Target, a Chloroflexota protein containing the beta domain of large ribosomal subunit protein bL25: MSMRERLNVKVPLRFVGEAPGVKVEGGVLLHLLDALEIECEAGDIPEYIEVDVSPLTEIDALLHAEDVPLPEKFTLITDPKEGVAKVAATRAEIAEEAEEAAAAAPEEQATQGTQETAGE

Starting design, a 71-residue minibinder: SRRERLRRIERRARELAERLAREAGGYAAAVRRVIAIMEADPELGGLSPEDDRFFFQNFLKYWERARARLQ

Predicted starting complex, target first:
Amino acid sequence: MSMRERLNVKVPLRFVGEAPGVKVEGGVLLHLLDALEIECEAGDIPEYIEVDVSPLTEIDALLHAEDVPLPEKFTLITDPKEGVAKVAATRAEIAEEAEEAAAAAPEEQATQGTQETAGE
Amino acid sequence: SRRERLRRIERRARELAERLAREAGGYAAAVRRVIAIMEADPELGGLSPEDDRFFFQNFLKYWERARARLQ
């Protein structure tokens, strides 16, 4: 395989730093994505991408995929407007975001065991 | 007292986080599961907004730690 061949890959995210929206404002940091899809050369595939949450300074702050700094050698494939992390304030908001994240999981939903078993 | 209440909330959050970290599924599944448990619990279901945030901050912190130890 050529190390210069460009590939689309999903790369895990590692969240780092401290969000003032959490530490100062008392919000709750939610991880909306656990990976980003990027295009890069086969020789440049990283094991993970660090995401610094320090820009999330207030409740309802949202970090988009486009806001994650990437080296010039990587091209972002994930929708640039896709949310990566958010500071939430209420149980209802936390529940909504968790439902949306679960719905974005694989098309075959984990809570539906009818494909192979009778009950879960 | 408030201090005792917060200690109970943190203890509950840690216990649930450590238990749910052993279940399959990721971050979103853990959050959905704990919300269902909280809503069924007389104490946790009626938390003030501030106490709710305190619960979730601790739950997620301990959940991530527990998952890291299992990996």
């Amino acid at each position: 395989m050529s190390m210069r061949e460009r590939l689309n890959v999903k790369v895990p995210l590692r969240f780092v730093g401290e969000a003032p929206g959490v530490k100062v404002e008392g919000g709750v940091l939610l991880h909306l994505l656990d990976a980003l899809e990027i295009e890069c050369e086969a020789g440049d595939i990283p094991e993970y991408i660090e995401v610094d949450v320090s820009p999330l300074t207030e409740i309802d702050a949202l970090l988009h995929a486009e806001d994650v700094p990437l080296p010039e050698k990587f091209t972002l494939i994930t929708d640039p407007k896709e949310g990566v992390a958010k500071v939430a304030a209420t149980r209802a908001e936390i529940a909504e975001e968790a439902e949306e994240a679960a719905a974005a999981a694989p098309e075959e939903q984990a809570t539906q065991g009818t494909q192979e078993t009778a009950g879960e | 007292s408030r201090r005792e209440r917060l200690r109970r909330i943190e203890r509950r959050a840690r216990e649930l986080a450590e238990r749910l970290a052993r279940e399959a599924g990721g971050y979103a599944a853990a959050v959905r599961r704990v919300i269902a448990i909280m809503e069924a619990d007389p104490e946790l279901g009626g938390l003030s907004p501030e106490d709710d945030r305190f619960f979730f901050q601790n739950f997620l912190k301990y959940w991530e730690r527990a998952r890291a130890r299992l990996q």

The site combines a target strand (V28 to H31), nearby loops and a helix running from R91 to A102. The binder's second helix lies along that target helix, presenting A28, V31, R32, I35 and M38, while its Y27 reaches the strand. From the binder's third helix, D52 forms a salt bridge with target R91, R53 and F56 meet target V28, and Q57 hydrogen bonds to the backbone of target G26 and G27.

Nothing here has been measured: all structures and outcomes come from computational prediction. Each step modifies the parent, meaning the best design up to that point, and is compared with it. Substitutions always refer to the binder.

## Step 1: E39D and L60N

Together, E39D and L60N greatly improve predicted affinity. In helix 2, E39 only grazes target R91, whereas the shorter D39 makes a salt bridge with it. In helix 3, L60 sits loosely beside the target strand, and N60 hydrogen bonds to the backbone of target L29. An amide suits a strand with backbone groups available for pairing. Binder Y27 also gains a backbone hydrogen bond to target D34, while F56 loses touch with target R91.

Either new side chain could account for the gain. Both are carried forward in the new parent.

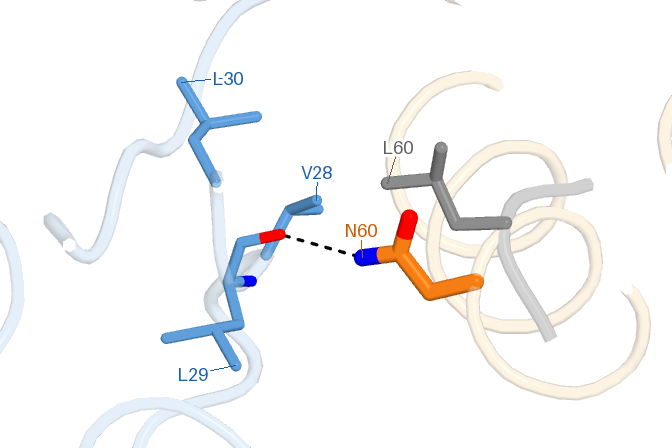
L60N beside target V28, L29 and L30, with the old side chain in gray, the new one in orange and target residues in blue. The close-ups each come from a single predicted structure, whose polar contacts are dashed; the text counts only contacts that most of the models share.

## Step 2: M38W and F56S

The M38W and F56S variant probably binds much less strongly. In the parent, M38 rests against target R91 and F56 covers target V28 and I94. The variant cannot be placed reliably, so its contacts are unknown. Tryptophan may crowd R91, and serine is too small and polar to replace a phenyl ring on a hydrophobic patch.

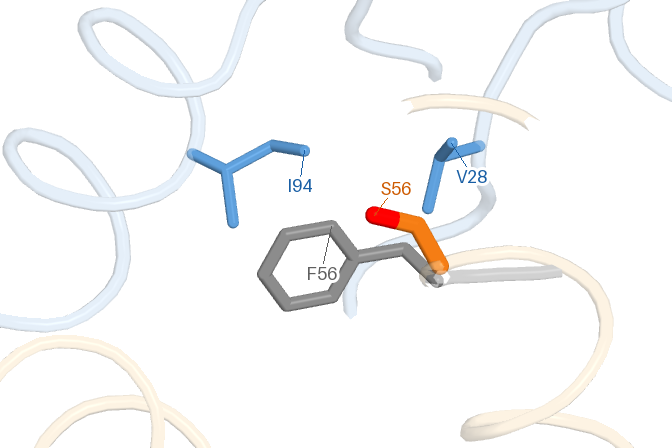
F56S near target V28 and I94, with the variant superimposed on the parent's pose.

## Step 3: A28L and E64Q

If A28L and E64Q were made, binding would probably be about the same. At position 28 in helix 2, alanine touches target A101 and A102, while leucine reaches target L32, A98 and A101. In helix 3, E64 hydrogen bonds to target H31, but Q64 lies against target R14 and F15 and bonds to the F15 backbone. These look like even trades, although opposing effects could be cancelling. The parent stays.

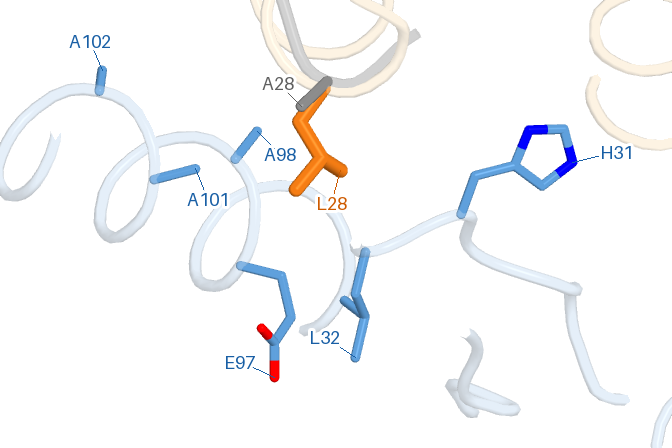
A28L among target H31, L32, A98, A101 and A102.

## Step 4: Y27A and R32S

Relative to the parent, Y27A with R32S is predicted to weaken the association sharply. Y27 lies across target L30 and H31 and hydrogen bonds to target L29 and D34, while alanine keeps only the H31 contact. R32 stretches along target A98, E99 and A102 and pairs with the E99 charge, which serine is too short and neutral to do. Binder V31 picks up target L30, but that appears to be poor compensation for trimming two long side chains.

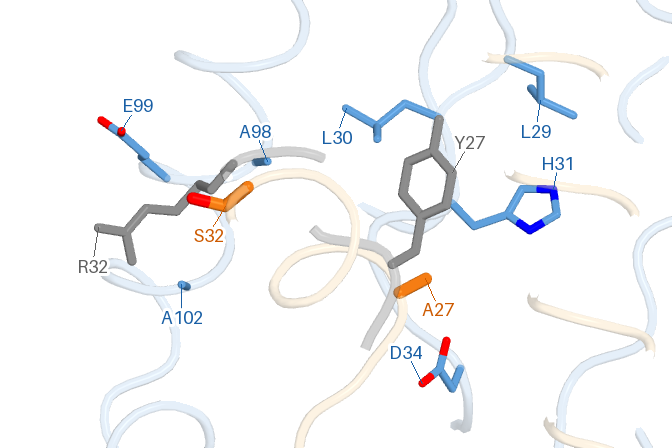
Y27A and R32S with target L29, L30, H31, D34, A98, E99 and A102.

## Step 5: R32A and F56I

R32A plus F56I lowers predicted affinity. A32 still touches target A98 and E99, but the salt bridge and the reach to A102 are gone. I56 meets target V28 and I94 just as phenylalanine does. The visible loss is at position 32, though a poorer fit from the branched isoleucine could contribute too.

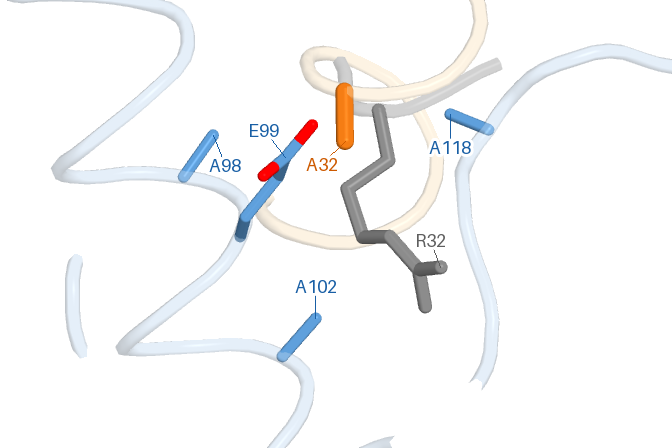
R32A with target A98, E99 and A102.

## Step 6: L47A and N60D

The variant with L47A and N60D is expected to bind far more weakly. Loop residue L47 only brushes target R91, and alanine makes no lasting contact. D60 gives up the target L29 backbone and hydrogen bonds to target H31 instead. Aspartate is nearly the shape of asparagine but lacks its donor group, which may explain the switch.

Binder L44 also loses its backbone hydrogen bond to target R91, while V31 gains target L30. L47 may help support its loop, so the damage cannot be assigned to N60D alone.

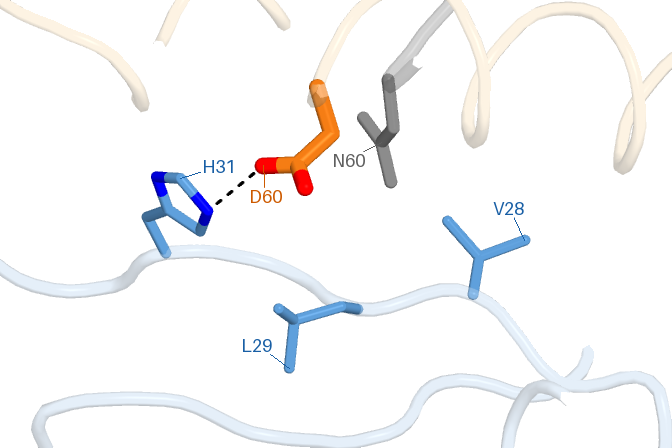
N60D beside target V28, L29 and H31.

## Step 7: F56Y and Q57S

Making F56Y and Q57S would probably compromise binding severely. No dependable complex emerges. Tyrosine adds a hydroxyl to the ring that covers target V28 and I94, and serine is probably too short for the hydrogen bonds Q57 makes to target G26 and G27. Either change could unsettle helix 3.

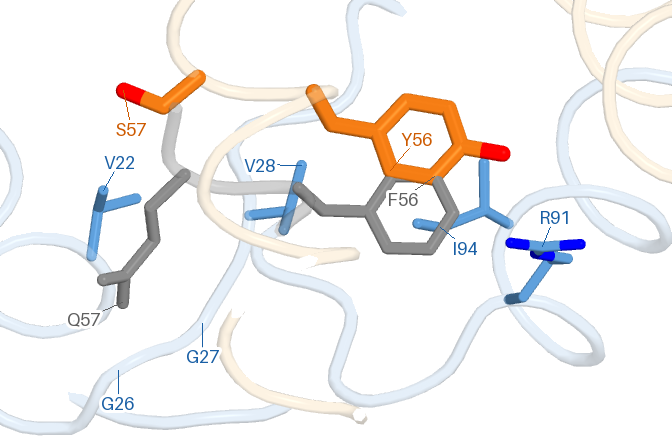
F56Y and Q57S with target V22, G26, G27, V28, R91 and I94.

## Step 8: L44K and N60R

Compared with the parent, L44K and N60R greatly weaken the modelled association. The binding mode becomes uncertain. L44 bonds to target R91 through its backbone, which lysine could do in principle, but lysine also brings positive charge near that arginine. R60 may simply be too long for the spot where asparagine meets the target L29 backbone.

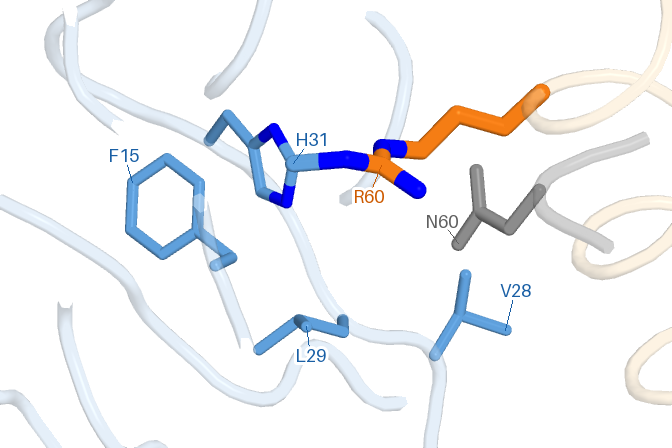
N60R near target F15, V28, L29 and H31.

## Step 9: M38W and F56I

M38W paired with F56I cuts predicted affinity sharply. Again the variant finds no convincing placement. I56 keeps its contacts with target V28 and I94 in step 5, whereas both variants containing W38 lack a reliable pose. That casts suspicion on a rigid indole replacing flexible methionine beside target R91, although M38W is never tested alone.

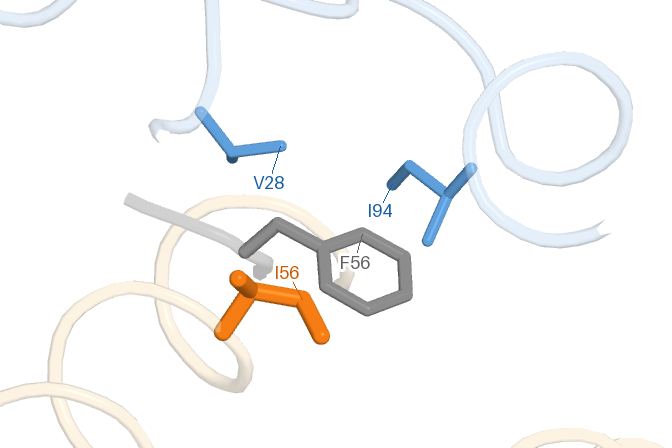
F56I with target V28 and I94.

## Step 10: R53F and E64Q

The R53F and E64Q variant likely binds much less strongly. Its position on the target is unresolved. In the parent, R53 lies against target V28 and A89 and hydrogen bonds to the A89 backbone. Since E64Q is tolerated alongside A28L in step 3, R53F is the likelier cause, perhaps because a broad ring fits badly where a flexible chain can bend.

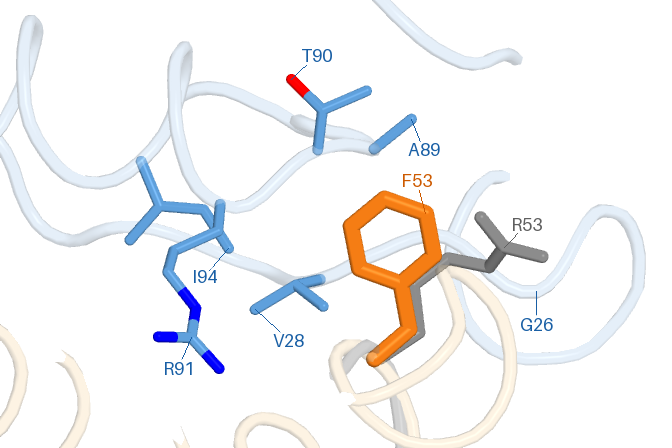
R53F near target G26, V28, A89, R91 and I94, with the variant overlaid on the parent's pose.

## Step 11: G25P and R53L

With G25P and R53L, binding would probably be improved. L53 keeps the contacts with target V28 and A89 and gives up the backbone hydrogen bond, which suggests that a nonpolar side chain of the right shape is enough here. It also removes a positive charge near target R91. Loop position 25 makes no consistent target contact as either residue, but proline could stiffen the lead-in to helix 2.

The two effects cannot be separated. This variant becomes the parent.

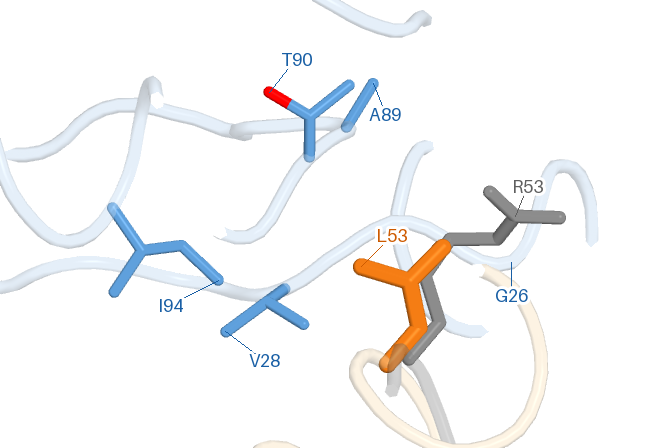
R53L among target G26, V28, A89, T90 and I94.

## Step 12: A29E and F56Y

Against this new parent, A29E with F56Y is predicted to weaken the association. Position 29 in helix 2 only skims target A102 before and after, and Y56 still covers target V28 and I94. The changes appear elsewhere: binder I35 gains target I94, but M38 and L44 both lose hold of target R91. The extra hydroxyl might nudge the binder, but the local contacts do not explain the result.

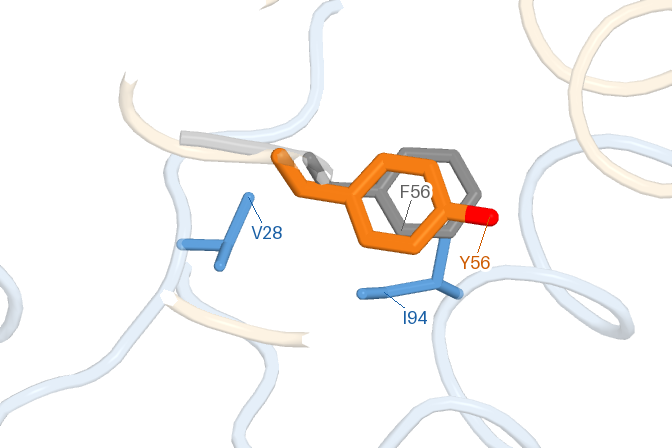
F56Y with target V28 and I94.

## Step 13: D39W and F56W

D39W and F56W together reduce predicted affinity by a large margin. W39 loses the salt bridge to target R91 and finds no stable contact in its place. W56 still meets target V28 and I94, and binder I35 now touches target R91. The missing charge pair is the clearest explanation, though the larger ring at 56 may also strain the fit.

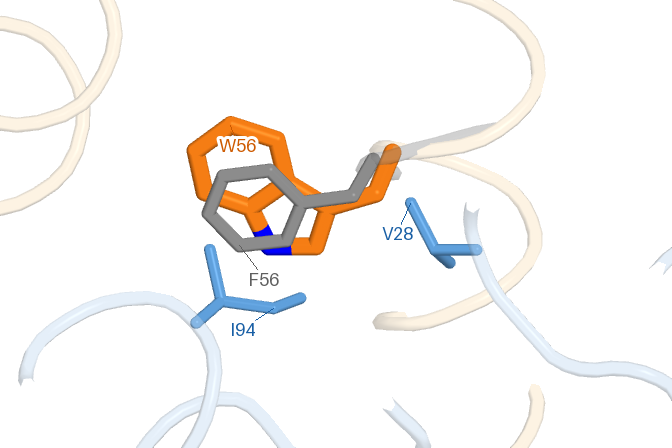
F56W with target V28 and I94.

## Step 14: P25G and D52R

The P25G and D52R variant probably binds far less strongly. It has no trustworthy docked arrangement. Earlier parents dock with G25, so that reversion seems insufficient as an explanation. D52R replaces a salt bridge partner of target R91 with another arginine, presumably turning attraction into repulsion.

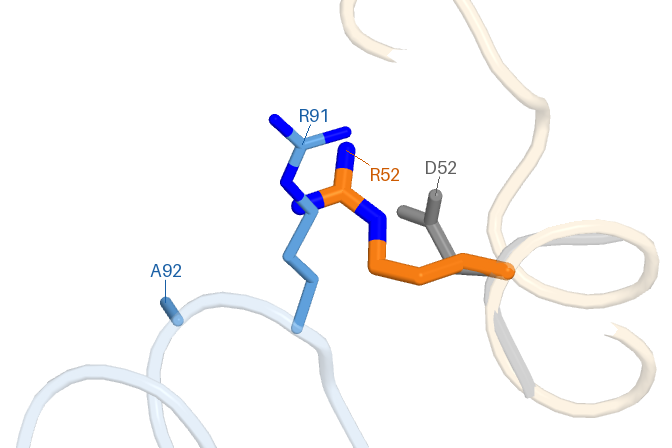
D52R near target R91 and A92, with the variant superimposed on the parent's pose.

## Step 15: L53V and N60M

If L53V and N60M were introduced, binding would probably suffer badly. The shorter V53 keeps target V28 but no longer reaches A89. M60 leans on target H31, and its side chain cannot replace the hydrogen bond to the target L29 backbone.

The whole binder shifts. Its A28 gains target A98 and its F56 gains target R91, but Y27 loses its hydrogen bonds to target L29 and D34, and R32 leaves target A102. Positions 53 and 60 may therefore help align the rest of the interface.

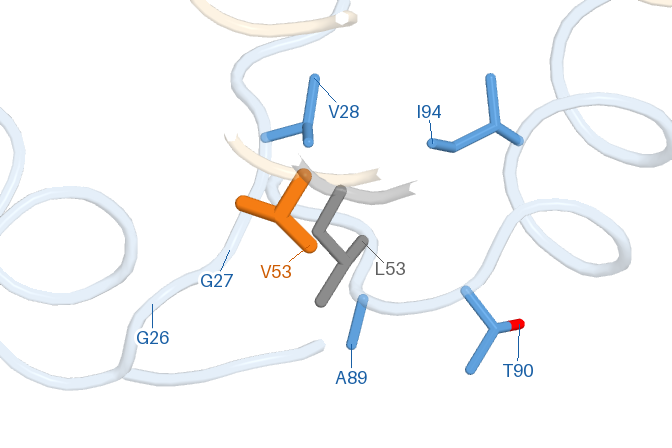
L53V among target G26, G27, V28, A89, T90 and I94.

## Step 16: A28N and D52F

Relative to the parent, A28N with D52F greatly weakens the computed association. N28 gains a hydrogen bond to the backbone of target L32 and keeps A101, but loses A102. F52 lies against target R91 and I94 without the salt bridge. Binder R32 also parts from target E99, and M38 from target R91. As in step 14, the result fits a need for negative charge at 52, though N28 may share the blame.

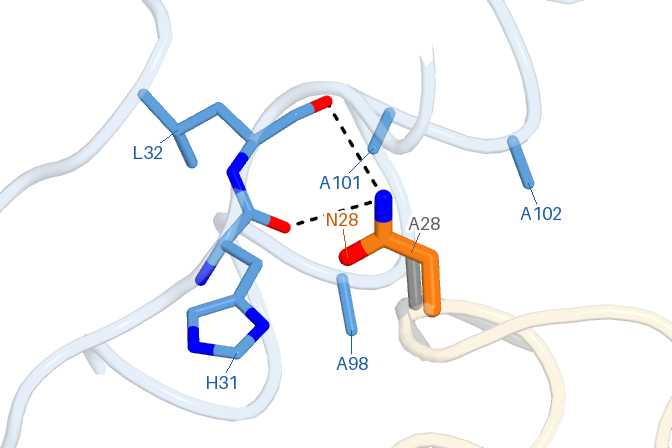
A28N among target H31, L32, A98, A101 and A102.

## Step 17: A28S and D39E

A28S plus D39E weakens predicted affinity. S28 trades its nonpolar contacts with target A101 and A102 for a hydrogen bond to the target H31 backbone. E39, as in the starting design, only grazes target R91. Its charge is the same as aspartate's, so side-chain length seems to decide whether the salt bridge forms, though either substitution could drive the loss.

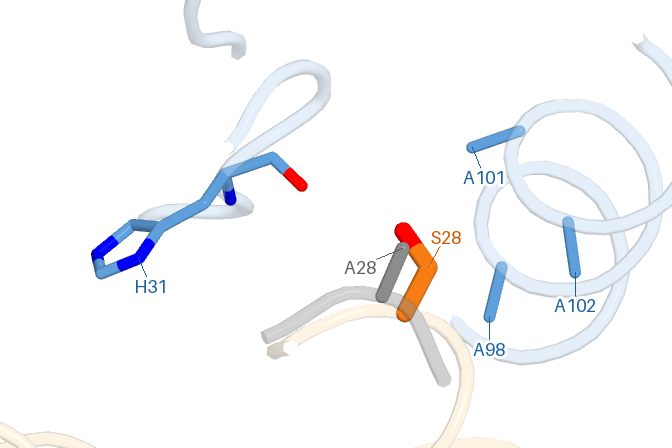
A28S with target H31, A98, A101 and A102.

## The final design

The best design is the step 11 variant, carrying G25P, E39D, R53L and L60N: SRRERLRRIERRARELAERLAREAPGYAAAVRRVIAIMDADPELGGLSPEDDLFFFQNFNKYWERARARLQ

Its interface is modelled with confidence, and it is predicted to bind much more strongly than the starting design.

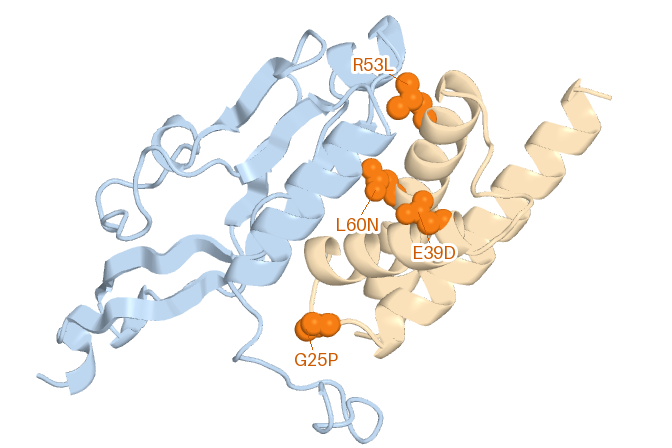
The final complex, with the target in pale blue, the binder in pale orange and side chains that differ from the start as orange spheres.

## What this target wants

Because every step pairs substitutions, preferences at single positions remain inferences. Around target R91, the predictions favor short acidic side chains at binder positions 39 and 52, supported by methionine at 38 and the backbone of L44. Over target V28, A89 and I94, they favor leucine at 53 and phenylalanine at 56. Along the target strand and its preceding loop, they favor Y27, Q57 and N60, all of which hydrogen bond to the target backbone. Against the target helix, they favor a long arginine at 32, a nonpolar residue at 28, and the existing V31 and I35. Proline at 25 may help from outside the interface.

The predictions argue against added positive charge near target R91, bulky aromatics at binder positions 38, 39, 52 and 53, trimming Y27 or R32, and replacing N60 with a charged or hydrophobic residue. A new hydrogen bond is no guarantee of progress, since D60, N28 and S28 each make one in variants predicted to bind more weakly.